Interviewer: What is the target?

Designer: RelE, the toxin of a bacterial addiction module, or possibly one domain of it. The site combines a strand, a neighbouring loop and helical surface, mixing hydrophobic patches with many basic side chains.

Interviewer: The target sequence is: MKVIKILPVRFYQEESGAIPVLKWLRELSKEDRKIIGDDIKVVQKDWSVGIGTSLVKSLGKSLWEVRSRLDNRIARILFCIESGEIILLHGFIKKTQKTPIQEIDLAIKRMKNYKRIL

The starting binder, a nanobody, is: DVQLVESGGGLVQAGGSLRLSCAASGFTFEEESLYWGRQAPGKGREWVSGIIGGFDSTAYASSVKGRFTISRDNAKNTLYLQMNNLKPEDTALYYCVKDKDDGYSFDRLDGAYDYWGQGTQVTVSS

Predicted starting complex, target first:
Amino acid sequence: MKVIKILPVRFYQEESGAIPVLKWLRELSKEDRKIIGDDIKVVQKDWSVGIGTSLVKSLGKSLWEVRSRLDNRIARILFCIESGEIILLHGFIKKTQKTPIQEIDLAIKRMKNYKRIL
Amino acid sequence: DVQLVESGGGLVQAGGSLRLSCAASGFTFEEESLYWGRQAPGKGREWVSGIIGGFDSTAYASSVKGRFTISRDNAKNTLYLQMNNLKPEDTALYYCVKDKDDGYSFDRLDGAYDYWGQGTQVTVSS
């Protein structure tokens, strides 16, 4: 019998108190937020059983990406796993010129900062 | 119709603890973001702590982090705030708040009313 453990989700919070992923989510429609939220919940469950899904992609350096399809757009939420928890670091939608290295670098900076102040 | 009813306030000495409760109804409790806010005499409203809807992810104002713990019981539709190591500066009227479009702000209205309760008084004596 397998026990499914749902990993808790934490949002990265800056020292100022700001929560960048939450601020970004609030700029989206309710429908878009629900799709992204449901996809993160799938990752919470599937991560516990080690299931690779089309929703999650490794970006290397302990960084992962959730890819949520929003009509004709794709939301990307960059996260890491720390102390058994999913840490949401950065979210964006591909709209125009894509600068994925800049987005990855921001998430890595936040991940390192999160680990330093634990 | 959304209802938020706070309880558990009282008079306590500094260093003490209180647990606030917020009984909620009229919405899908586990899917919405919920917050505690407070207002000290003669001051504006202050965001204290929140649970981000759908994930039970928590966040805290720096003034209470490490001392306060927000939680909820989805089966009872109840939001809690465990307040430990209370200080006179924590004296305030504490509110339970629901806002679909602003996960940690009291003062936002956006096509629907922000909902907040009547509040429960916490008084911390020195």

How do they meet?

Designer: All structures and outcomes here are computed by a prediction model, and none is measured. Numbering runs sequentially along each chain, without an antibody scheme. In the binder's CDR2 loop, I52 rests against target F11 and L22, while F55 contacts target V9, F11, G37, I40 and K41. Binder S57 lies against F11 and hydrogen-bonds to the backbone of V9, and framework Y60 makes a backbone hydrogen bond to target Q13.

Interviewer: Each variant is compared with the incumbent, the best design so far. What does F55Y + D101P do to the starting binder?

Designer: Predicted affinity decreases sharply. Binder F55 occupies a largely hydrophobic patch, and D101 in CDR3 only grazes target R33; the variant has no reliable placement. A hydroxyl may be awkward to bury, and proline restricts the loop, but their effects cannot be separated.

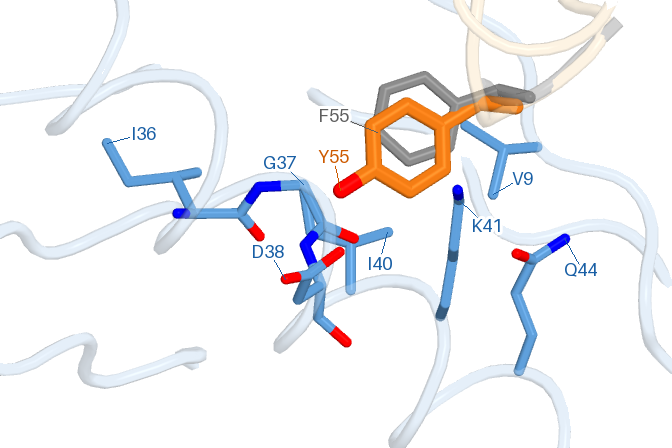
F55Y is overlaid on the earlier pose near target V9, I40 and K41, with the old side chain gray, the new one orange and target residues blue. Only one of the repeated predictions is pictured each time, with dashes for its possible hydrogen bonds; some don't hold up in repeat predictions, and the text doesn't count them.

Interviewer: And F55R + S57D?

Designer: That pair is predicted to diminish binding greatly, and the model cannot settle on a complex. Charged groups replace both the ring against target V9 and F11 and the hydroxyl-bearing residue bonded to V9's backbone. Burying charge could be costly at either position.

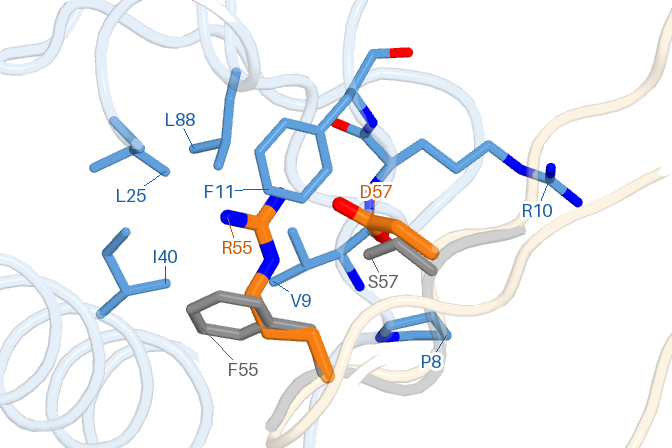
F55R + S57D is overlaid on the earlier pose near target V9, R10, F11 and I40.

Interviewer: What about K100Y + D101W in CDR3?

Designer: Predicted affinity decreases steeply. Binder K100 has no consistent partner and D101 merely brushes target R33, so the old contacts explain little. Two bulky rings might reshape the loop, but there is no trustworthy pose to check.

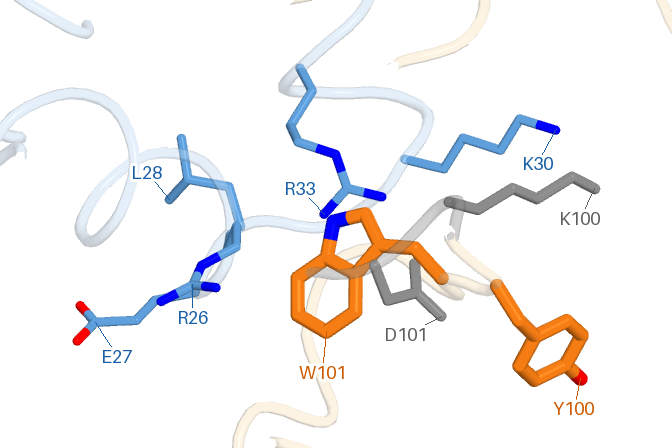
K100Y + D101W is overlaid on the earlier pose near target R26, K30 and R33.

Interviewer: How does F55L fare alone?

Designer: It is predicted to diminish binding severely. Phenylalanine reaches from target V9 and F11 across to G37, I40 and K41, whereas leucine yields no dependable pose. Since both are hydrophobic, I infer that the ring's size and flat shape matter.

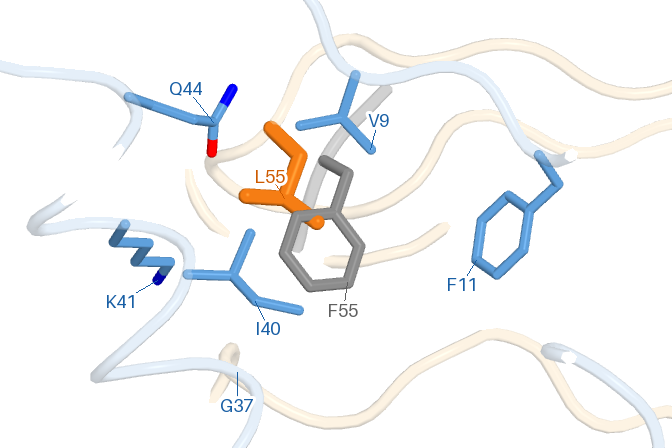
F55L is shown with target V9, F11, G37, I40 and K41.

Interviewer: And methionine there, F55M?

Designer: Predicted affinity again decreases by a large margin, leaving the docking uncertain. Methionine is long and nonpolar, but its flexible chain probably cannot reproduce the broad face that phenylalanine presents to this patch.

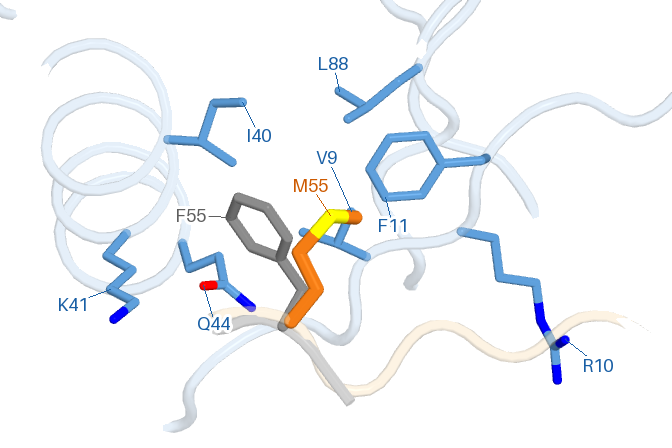
F55M is overlaid on the earlier pose near target V9, F11 and I40.

Interviewer: What happens with I52F + F55G?

Designer: The combination is predicted to diminish binding heavily, with no convincing complex. Glycine removes the side chain at binder 55, while a ring replaces the isoleucine against target F11 and L22. The other substitutions at 55 suggest that losing phenylalanine could suffice, so I52F cannot be judged separately.

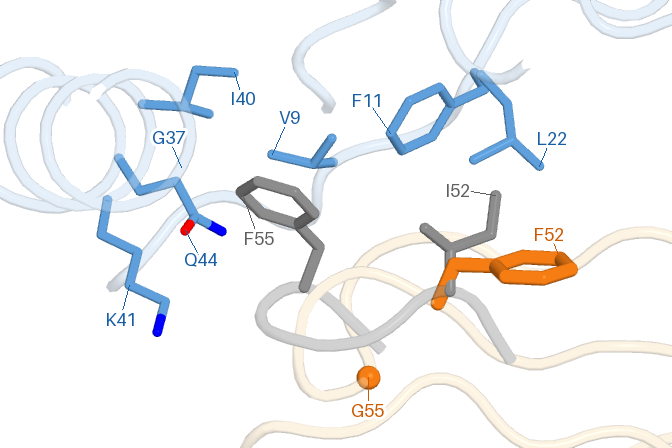
I52F + F55G is overlaid on the earlier pose near target F11, L22 and I40.

Interviewer: Back in CDR3, what of D101R + G103Y?

Designer: Predicted affinity decreases. Binder D101 and G103 only skim target R33 and R26, respectively, and the variant's placement is unreliable. Arginine beside a basic surface could be repelled, or the loop may miss glycine's flexibility. The starting design remains the incumbent.

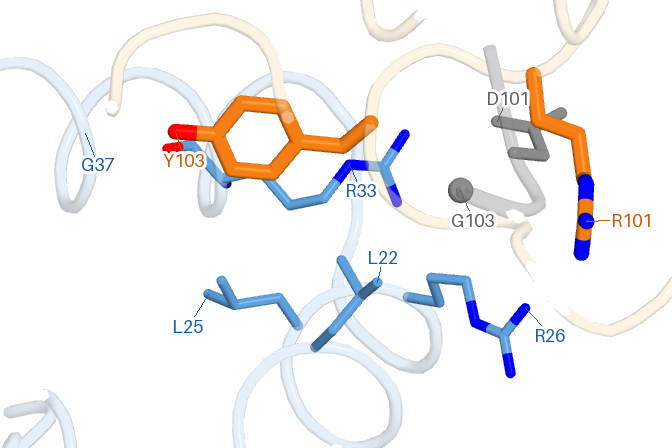
D101R + G103Y is overlaid on the earlier pose near target R26 and R33.

Interviewer: What does A59V + D102G give?

Designer: It is predicted to boost binding, and becomes the incumbent. In CDR2, A59 only brushes target Q13 and I19, while the larger valine sits against I19. In CDR3, D102 has no stable partner, while G102 makes a backbone hydrogen bond to target R33. Better hydrophobic fit and a freer backbone are both plausible, and neither change can take sole credit.

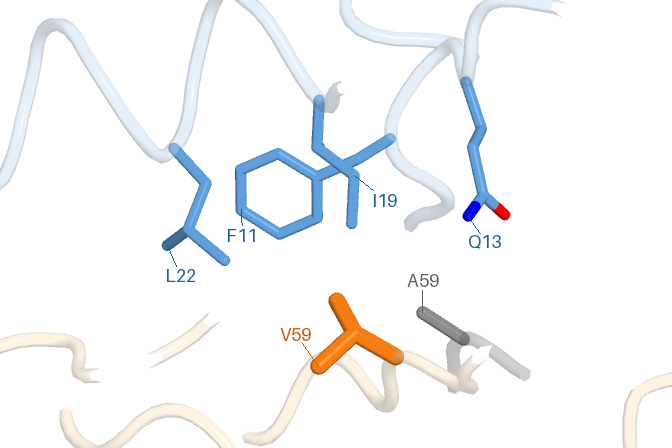
A59V is shown with target F11, Q13, I19 and L22.

Interviewer: With those carried forward, how does S57L do?

Designer: Predicted affinity decreases greatly, and no clear pose emerges. Leucine lacks a hydroxyl to bond with the backbone of target V9, and it brings extra bulk beside F11. This spot along the strand seems suited to something small and polar.

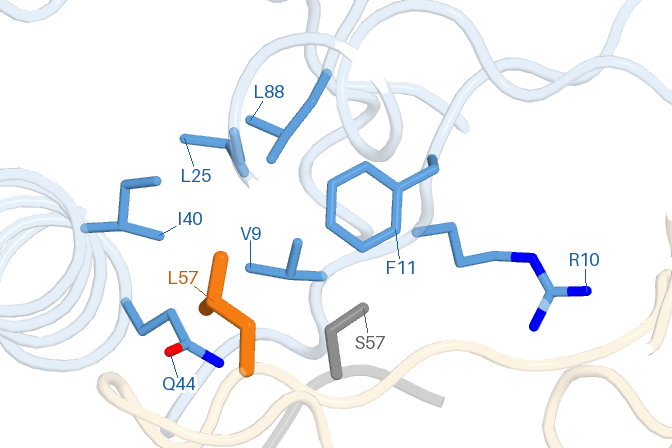
S57L is shown with target V9, R10 and F11.

Interviewer: And S57M + F106M?

Designer: Together they are predicted to diminish binding substantially. The serine that bonds to target V9 goes, as does the CDR3 ring lying against target L22, and the complex becomes uncertain. Given the leucine result, position 57 alone might account for it.

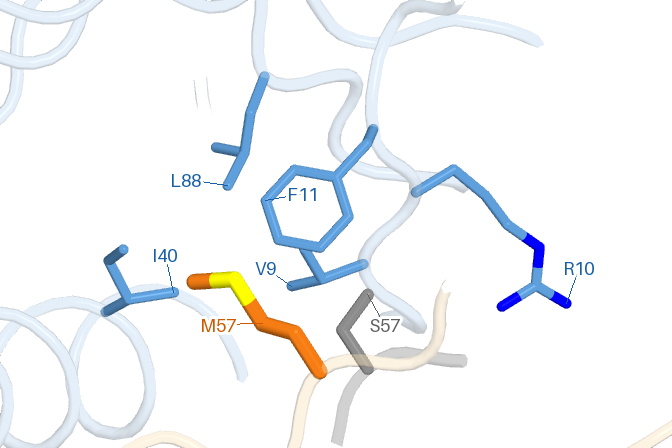
S57M is shown with target V9, R10, F11 and I40.

Interviewer: What about S57D by itself?

Designer: Predicted affinity decreases. Aspartate contacts target R10 and F11, forms a salt bridge with R10 and hydrogen-bonds to F11's backbone, but the bond to V9 is gone. Perhaps the new interactions do not repay that loss and the cost of stripping water from a charge. An attractive contact need not improve a design.

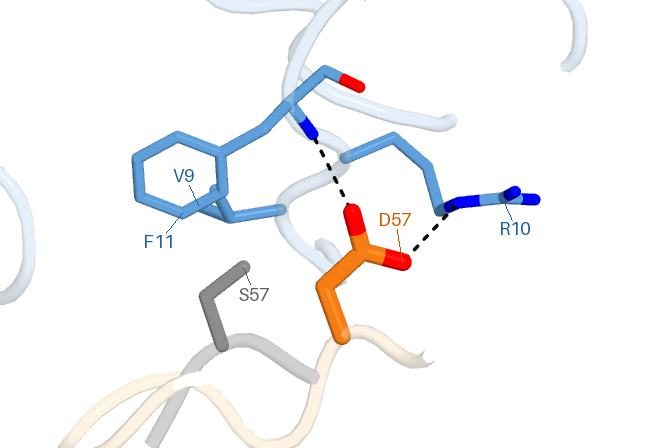
S57D is shown with target V9, R10 and F11.

Interviewer: How does F55M behave on this incumbent?

Designer: It is predicted to diminish binding here too. Phenylalanine still covers target V9, F11, G37 and I40, and methionine again leaves the pose unresolved. The apparent preference for the ring holds in both backgrounds.

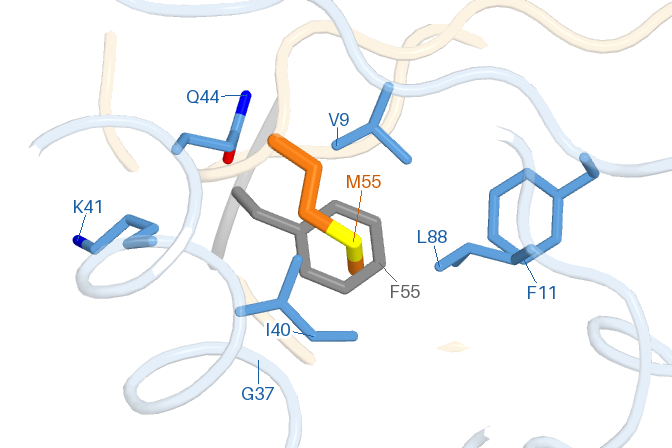
F55M is shown with target V9, F11, G37 and I40.

Interviewer: And V59M?

Designer: Predicted affinity decreases. Binder V59 nestles against target I19, while methionine gives no credible arrangement. A compact, branched side chain may fit this space better than a long, mobile one.

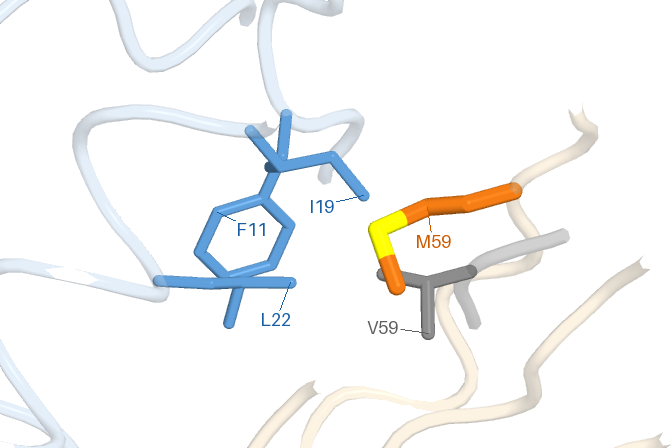
V59M is shown with target F11, I19 and L22.

Interviewer: What does Y104L do in CDR3?

Designer: Predicted affinity is essentially unchanged, so the incumbent keeps its tyrosine. Binder Y104 makes a backbone hydrogen bond to target R26, and leucine only grazes that residue. In this pose the tyrosine side chain seems to contribute little.

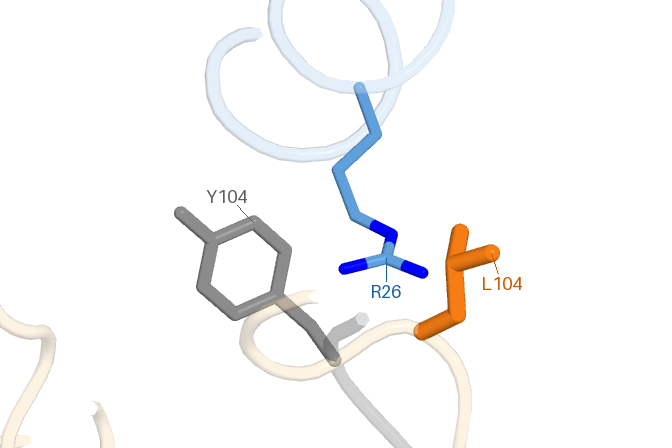
Y104L is shown with target R26, with the old binder overlaid on the new pose.

Interviewer: And R108Y, further along that loop?

Designer: That is predicted to boost binding strongly, making it the incumbent. Binder R108 has no lasting contact, whereas tyrosine lies against target I19 and hydrogen-bonds to its backbone. Binder Y104 also gains contacts with target K34 and G37 and a hydrogen bond to D38. I infer that anchoring one part of CDR3 positions another, and removing a positive charge near a basic surface may help.

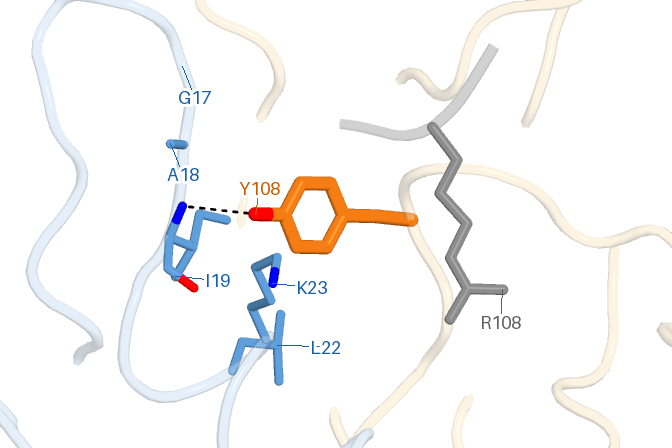
R108Y is shown with target I19, L22 and K23, with the old binder overlaid on the new pose.

Interviewer: From there, what about Y104D?

Designer: Predicted affinity decreases dramatically. Tyrosine now lies along target R33, K34, G37, D38 and K41, with its hydrogen bond to D38; aspartate holds none of these. Binder D107 also loses its contact and salt bridge with target R26. Even among basic residues, a short acid apparently cannot replace the ring.

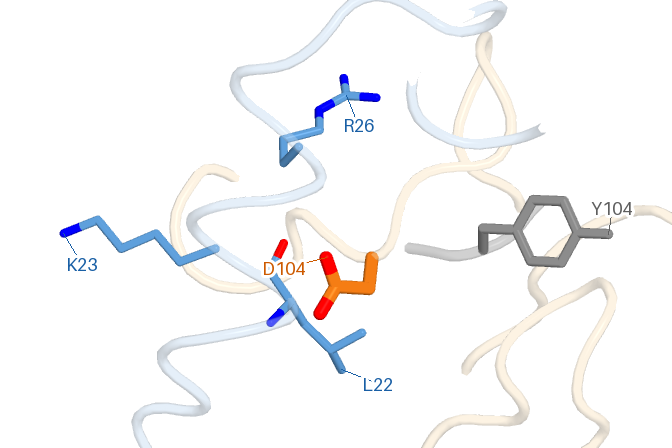
Y104D is shown with target L22, K23 and R26, with the old binder overlaid on the new pose.

Interviewer: What does I52V do in CDR2?

Designer: Predicted affinity increases, and this variant becomes the incumbent. Isoleucine at this stage touches only target L22, while the smaller valine meets both F11 and L22. Binder L109 gains contact with target K23. Trimming a carbon may let the surfaces seat better. There are apparent costs: binder D107 loses its salt bridge to target R26, and binder K100 comes close to that like charge.

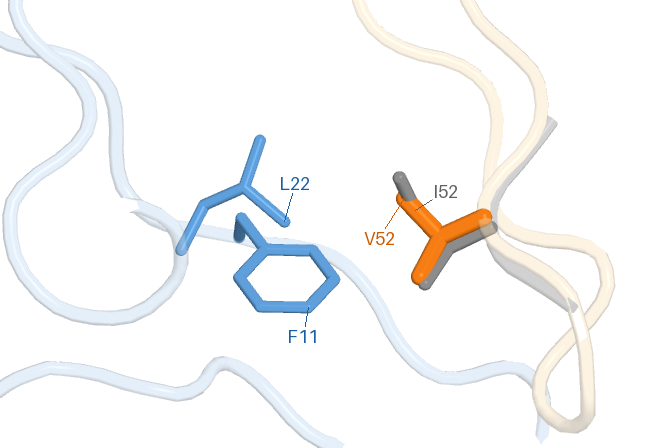
I52V is shown with target F11 and L22.

Interviewer: And Y104L in this background?

Designer: It is now predicted to diminish binding greatly. Leucine only brushes target R33, giving up tyrosine's broad helical contact and its bond to D38. Binder D101 loses its contact and salt bridge with target R26, although K100 also moves away from that arginine. A change that was neutral earlier is costly here, probably because the ring has since become part of the interface.

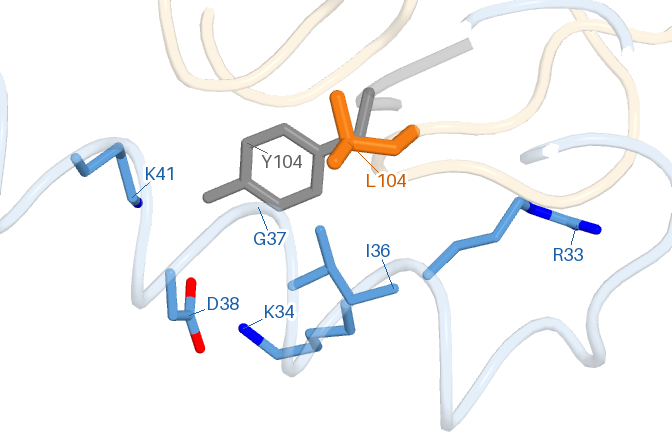
Y104L is shown with target R33, K34, G37, D38 and K41.

Interviewer: Which design comes out best overall?

Designer: The one carrying I52V + A59V + D102G + R108Y. Its predicted affinity is far above the start's, and its modelled interface is confident.

Its sequence is: DVQLVESGGGLVQAGGSLRLSCAASGFTFEEESLYWGRQAPGKGREWVSGIVGGFDSTVYASSVKGRFTISRDNAKNTLYLQMNNLKPEDTALYYCVKDKDGGYSFDYLDGAYDYWGQGTQVTVSS

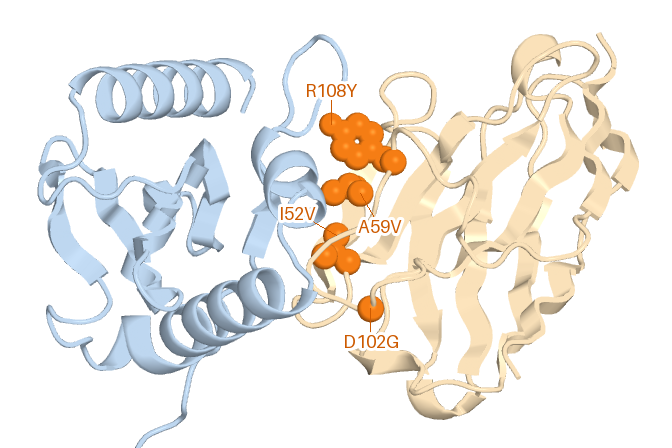
The final complex has the target in pale blue, the binder in pale orange and side chains that differ from the start as orange spheres.

Interviewer: So what does this target want from a binder?

Designer: In CDR2, the predictions favor phenylalanine at 55 over the patch around target V9, F11 and I40, and serine at 57 bonding to the strand backbone. They favor compact valine at 52, against target F11 and L22, and at 59, against I19, though V59 arrives together with G102.

In CDR3 they favor tyrosines, whose rings cover surface while their hydroxyls can form hydrogen bonds. Binder Y108 lies against target I19, L22 and K23, and Y104 runs along the helix to bond with D38. Binder D99 and D101 form salt bridges with target R26, S105 bonds to the backbones of L22 and R26, and F106 contacts L22, though no variant tests these individually.

The predictions argue against replacing F55, putting bulk or charge at 57, lengthening 59 to methionine, or shrinking Y104 once it is engaged. Above all, they favor side chains shaped to the local surface, reassessed whenever a neighbouring change shifts the pose.